Side-chain swaps in a minibinder against a TfoX N-terminal domain protein

The target was a TfoX N-terminal domain-containing protein from Promicromonospora: MAYDLALADEIRSVLDGEPELTERRMFGGLAFLVNGHLAVGVRGSGIIVRVGADAAEELVRTTAATRAMMGARVMTGWLDVGADSLGTEAELSAWVRRGVGYARSLPPK

The starting minibinder was: SPFTLEEIKEYFTEQLKKIEDMIKNGASKEEVLKALYNLWNEQFTVFMIQLSDVGEDDPEFNKLVKYIARRFKKLVSKVKKHFSQ

Every structure and every effect on binding described here was computed rather than measured.

The first variant was E42T/M48K/A69M. On the binder's second helix, E42 touched target M70 and hydrogen-bonded to the G71 backbone, while M48 lay among target A31, L38, G41, I48 and W78. On the third helix, A69 met target F27. Computed binding went down sharply. K48 reached the backbone of target L30 and V42, and T42 lacked the bond to G71. Burying a charge in a greasy hollow was probably costly, though the swaps were not separated.

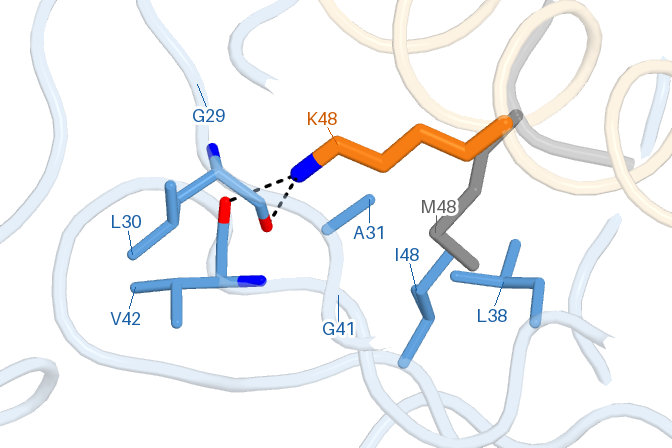
M48K is shown with the old side chain in gray, the new one in orange, and target residues including L30, V42 and I48 in blue. In every panel, a dashed line is a polar contact in that particular model; some don't hold up in repeat predictions, and the text doesn't count them.

In F44Y/E56N, the binder's F44 had been seated against target M26, G29, L30 and G41 through R43, while its loop residue E56 only grazed target R24 and L33. The pair was predicted to be deleterious. Y44 hydrogen-bonded to the target backbone at L30 and V42, and N56 to target R24, but binder T45 and M48 lost hold of target I48. The added polar bonds apparently did not repay the disturbed packing.

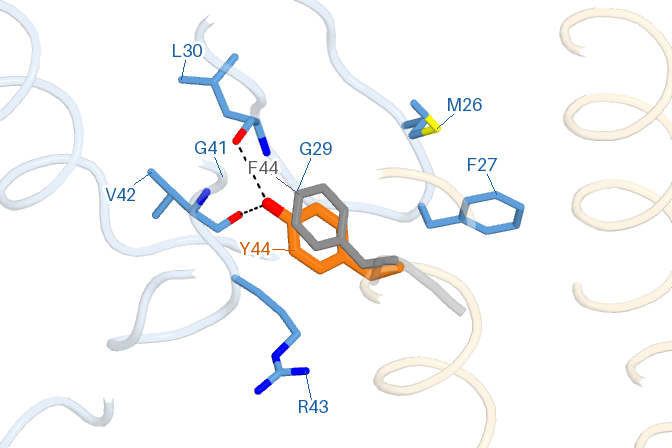
F44Y is shown among target M26, G29, L30, V42 and R43.

Y37D/I49R/E56K replaced a tyrosine that brushed target M1, an isoleucine resting on target M75 and W78, and the same loop glutamate. This variant was expected to be a far weaker binder. It could not be placed reliably on the target, so there were no new contacts to read. An arginine at a hydrophobic contact is a plausible cause, but all three swaps altered charge.

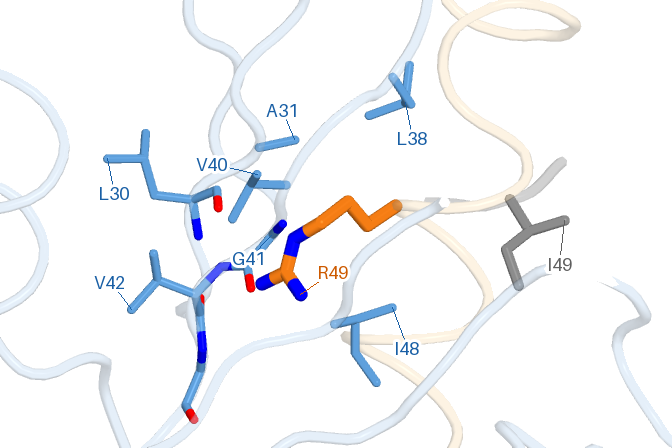
I49R is shown with the variant laid onto the baseline's pose, near target L38, V40 and I48.

N41G/Q43I/Y67D involved an asparagine against target R43, a glutamine against target F27, and a third-helix tyrosine with no lasting contact. The combination was predicted to be neutral, and the starting design remained the baseline. G41 hydrogen-bonded to target R43 through its backbone and I43 still met target F27, so each may have stood in adequately for its predecessor.

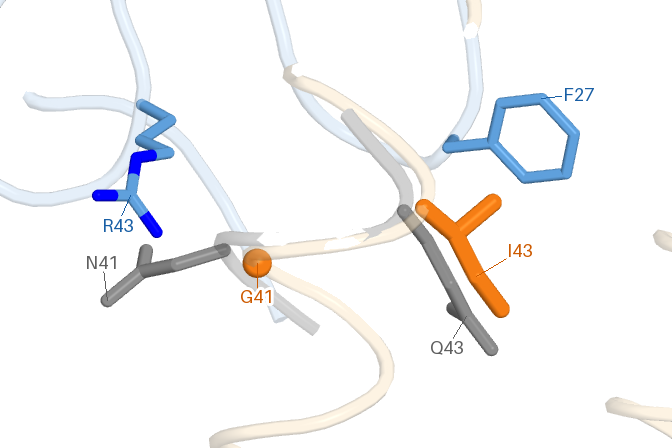
N41G and Q43I are shown beside target F27 and R43.

Next came F3P/E42H. F3, in the binder's N-terminal loop, leaned on target M70, R73 and M75, the same target loop that binder E42 engaged. These swaps were predicted to be beneficial, and the variant became the baseline. P3 kept the phenylalanine's partners, whereas H42 only skimmed target M69 through G71. Binder F47, M48 and F61 picked up target M26 as F44 let go of it, and M48 left target I48 and W78. Proline may have stiffened the loop while preserving its contacts, but the gain could belong to either swap.

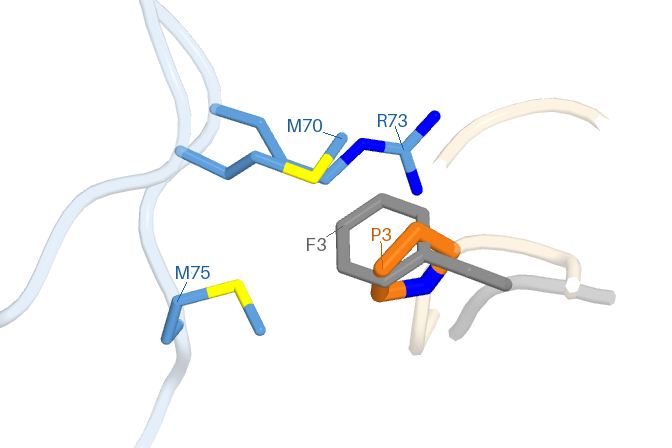
F3P is shown against target M70, R73 and M75.

P3Q then exchanged only that proline, which lay against target M70, R73 and M75. Computed binding went down. Q3 found no stable partner, and binder Y11 stopped packing against target M70 and G71. A nonpolar ring, whether proline or phenylalanine, seemed to hold this edge of the interface better than a flexible polar chain.

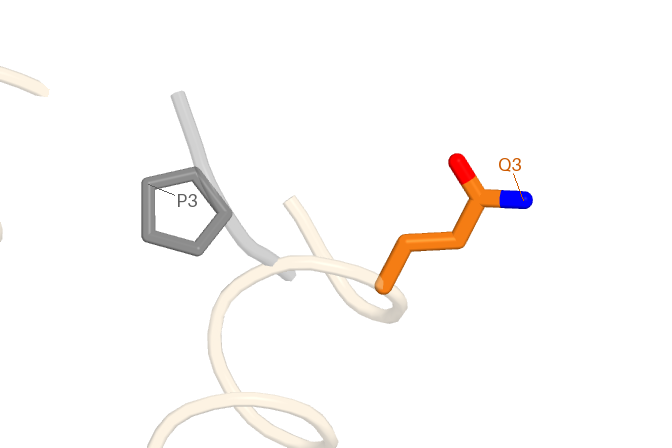
P3Q is shown with the old binder laid onto the new pose and no target residue near enough to draw.

T45W enlarged a second-helix threonine that hydrogen-bonded to target R43 and touched target I48. It was predicted to be severely damaging. The indole spread across target G41, R43, I47 and I48, but the hydrogen bond disappeared and neighboring binder F44 lost target V42. The ring was probably too bulky to fit without unsettling that phenylalanine.

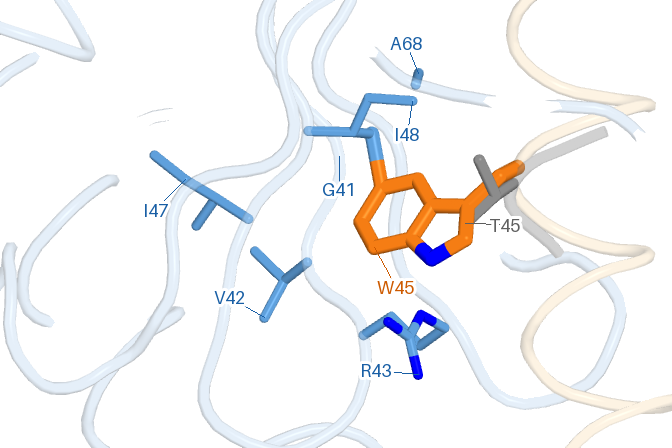
T45W is shown with target G41, V42, R43, I47 and I48.

A69N altered a third-helix alanine that by now only just reached target F27. The swap was predicted to be tolerated, without benefit, and was not kept. N69 was equally peripheral, which suggests that a small polar group had little to gain or lose there.

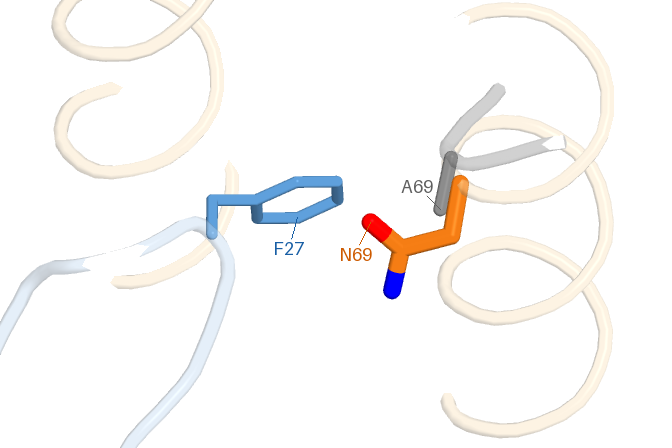
A69N is shown near target F27.

T45Q/V65R replaced the threonine at target R43 and I48 together with a third-helix valine lying on target M26 and F27. It was expected to reduce affinity. Q45 touched target I48 and A68 but made no bond to R43. R65 kept the valine's partners, yet binder F47 lost target M26 and binder I68 lost target F27. Either long polar side chain could have loosened a site previously filled by a compact one.

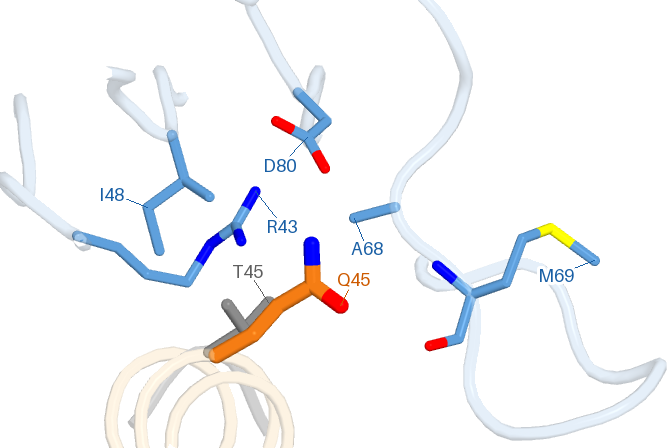
T45Q is shown with target R43, I48 and A68.

H42I put an aliphatic side chain in place of the histidine that hovered by target M69, M70 and G71. The result was expected to be a weaker binder. I42 made firmer contact with target M70, while binder F47 and V65 both came away from target M26. A closer fit on one side may have cost packing on the other, although the local contacts did not explain the drop.

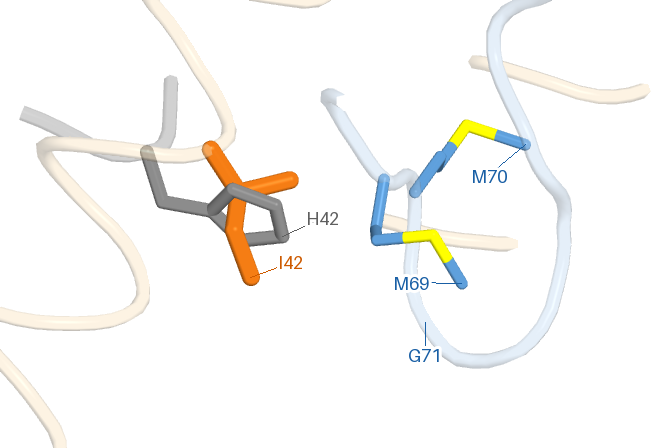
H42I is shown beside target M69, M70 and G71.

M48A trimmed the methionine that now contacted target M26, A31 and L38. Computed binding went up, and the swap joined the baseline. A48 itself made only glancing contacts, but binder F44, one helical turn away, gained target M26 and I48. The likely explanation is that the two binder side chains had competed for one hollow, and shortening one let the other settle in.

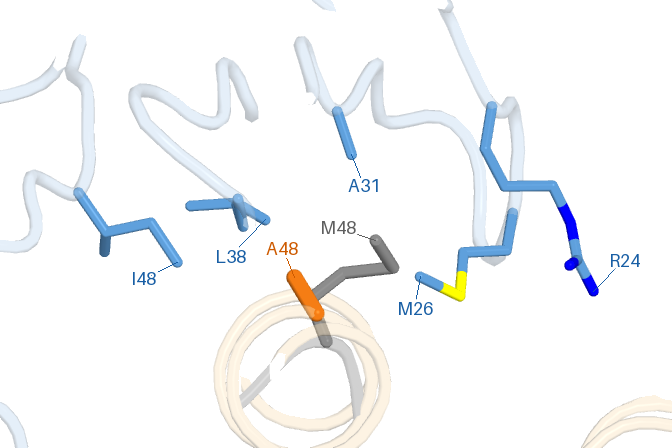
M48A is shown among target M26, A31, L38 and I48.

F44M changed that phenylalanine, now enclosed by target M26, G29 through A31, G41 through R43, and I48. It was predicted to be strongly deleterious. Methionine retained much of this environment but missed target V42 and I48, and binder S52 no longer pressed against target L38. Since this swap stood alone, hydrophobicity by itself appeared insufficient: a flat, rigid ring probably fits this glycine-lined surface better than a flexible chain.

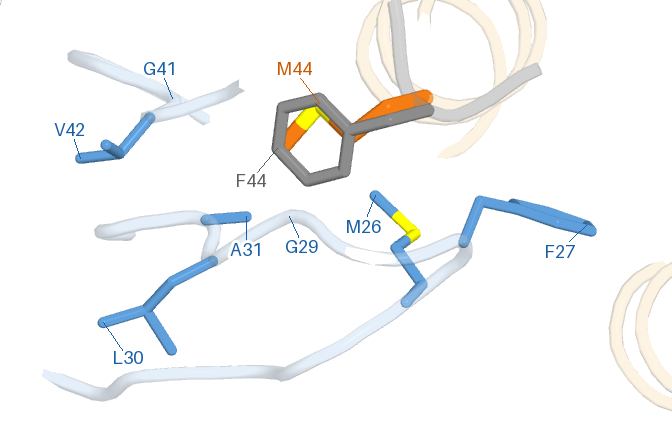
F44M is shown with target M26, G29, L30, A31, G41 and V42.

L36E/F44N paired a swap of the same phenylalanine with one at a second-helix leucine that faintly contacted target M1. Computed binding fell steeply. E36 lay against target M1, while N44 gave up the pocket and instead met target F27, bonding to its backbone. Binder W40 and Q43 both lost F27. An empty pocket seems the likelier cause, as a small amide cannot supply a phenyl ring's nonpolar surface.

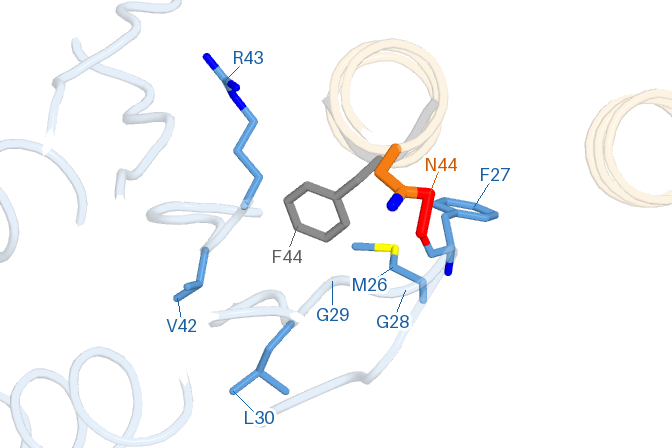
F44N is shown with target M26 through L30, V42 and R43.

W40F/F44I again changed the pocket residue, along with a tryptophan that covered target M1, F27 and G28 and hydrogen-bonded to the F27 backbone. The variant was predicted to be damaging. F40, which has no side-chain donor, retained only target G28. I44 sat against target F27, G28, G29 and R43, apparently too short to fill the pocket. Both losses may have contributed.

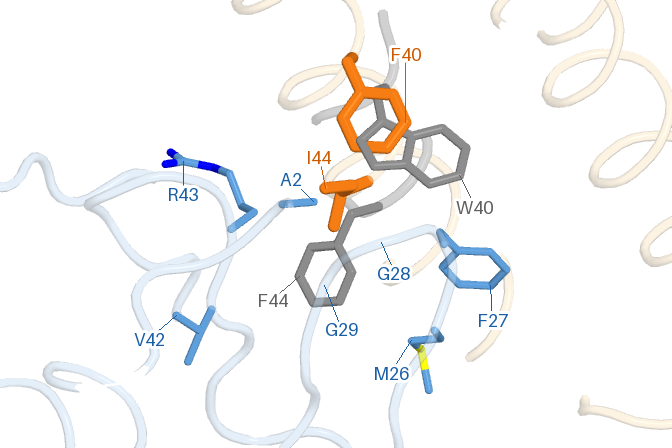
F44I and W40F are shown near target F27, G28, G29 and R43.

F44Y/A48P/E56L replaced the pocket phenylalanine, the lightly engaged alanine a turn along, and the loop glutamate, which now bonded to target T22 and touched L33. It was expected to reduce affinity greatly. Y44 shifted to target F27 through G29 and R43, P48 met target M26, and L56 lay on target R24 and L33. Binder W40 and S52 lost bonds to the target backbone. A mid-helix proline could have distorted the main binding helix, and the tyrosine hydroxyl may have suited the pocket poorly.

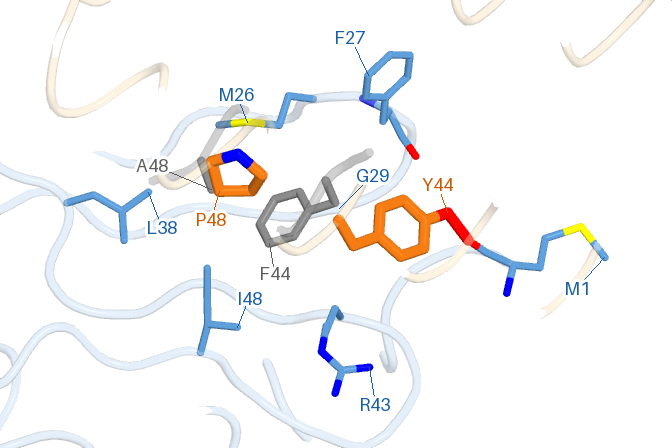
F44Y and A48P are shown with target M26, F27, G29, L38 and R43.

In W40H/S52D, the tryptophan at target F27 changed along with a serine that touched target L38 and W78 and hydrogen-bonded to L38, R50 and K109. The net effect was predicted to be neutral, so the baseline stood. H40 preserved the bond to the target F27 backbone, and D52 kept the serine's partners while forming a salt bridge with target R50. The cost of desolvating that pair may have cancelled its benefit, or the swaps may have offset each other.

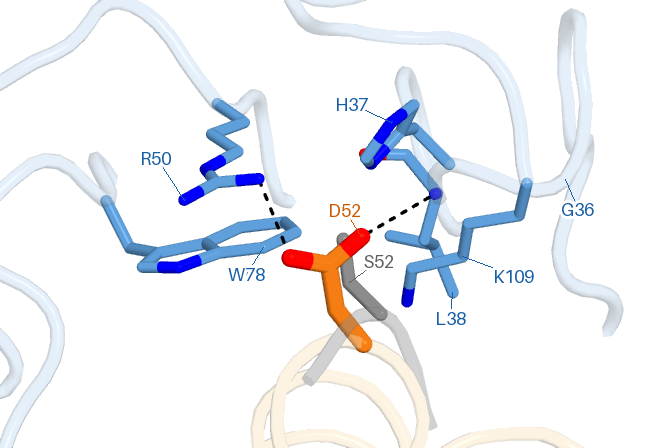
S52D is shown with target L38, R50, W78 and K109.

W40M/Q43M/A69D altered binder residues around target F27: W40 and Q43 lay against it, and A69 was at its fringe. The set was predicted to be advantageous and was carried forward. M40 contacted target A2 and F27 without the tryptophan's hydrogen bond, M43 stayed on F27, and D69 remained marginal. Pliable methionines may mold well around an aromatic ring, but the contacts offered no clear explanation and no swap was isolated.

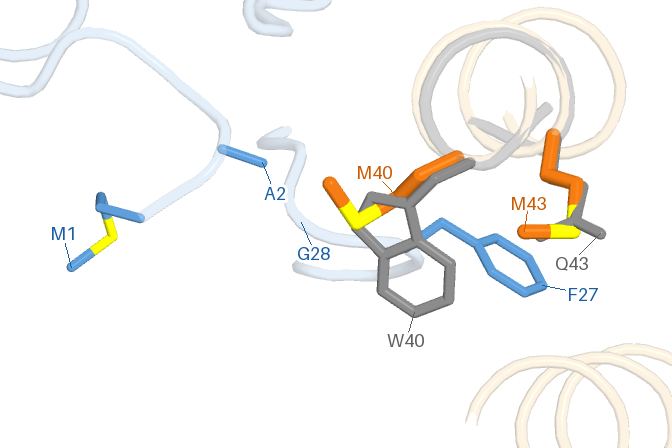
W40M and Q43M are shown around target M1, A2, F27 and G28.

T45I replaced the threonine that still bonded to target R43 and touched target I48. Computed binding was essentially unchanged, and threonine was retained. I45 rested against both without the hydrogen bond, and target I48 gained binder I49 while losing F44. A compact, beta-branched shape seemed to suit the site, with added packing perhaps making up for the missing bond.

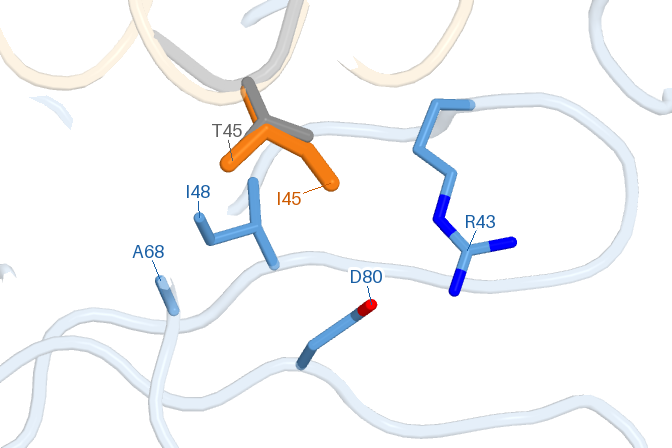
T45I is shown with target R43, I48, A68 and D80.

The best design overall carried F3P/W40M/E42H/Q43M/M48A/A69D. Its interface was modelled with confidence, and it was expected to be a far stronger binder than the starting design. Its sequence was: SPPTLEEIKEYFTEQLKKIEDMIKNGASKEEVLKALYNLMNHMFTVFAIQLSDVGEDDPEFNKLVKYIDRRFKKLVSKVKKHFSQ

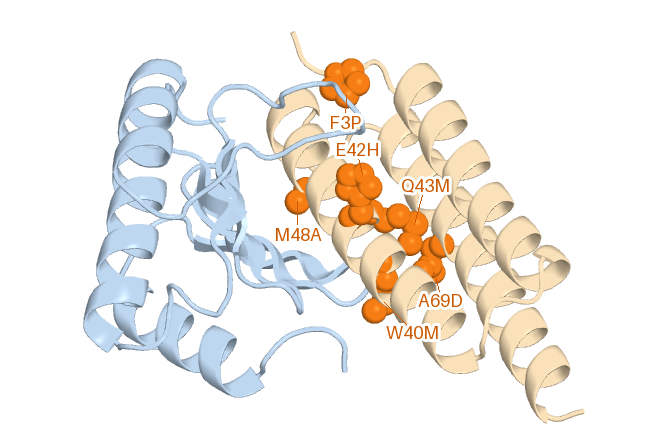
The whole final complex is shown with the target in pale blue, the binder in pale orange, and side chains that differ from the start as orange spheres.

Above all, the predictions favored phenylalanine at binder position 44, filling the pocket formed by target M26, G29 through A31, G41 through R43, and I48. Every variant that replaced it lost computed binding, though only methionine was tried alone. Its neighbors did best when compact, with alanine at 48 and threonine or isoleucine at 45.

Around that center, the favored design covered target M26 and F27 with nonpolar side chains at binder positions 40, 43, 47, 61, 65 and 68. On the other flank, binder P3, Y11, V46 and I49 covered the target surface from M70 to W78, and histidine was preferred to isoleucine at 42. Polar contacts completed the interface, including binder S52 with target R50, binder N62 with target R24, and binder E7 with target R73, though many of these supporting positions were never varied.

The predictions argued against tryptophan at binder position 45 and glutamine at 3 and, less certainly because other swaps came along, against positive charge at 48, 49 or 65 and proline at 48. Extra hydrogen bonds or a new salt bridge did not reliably raise computed binding, which seemed to depend more on leaving the central phenylalanine room to sit fully in its pocket.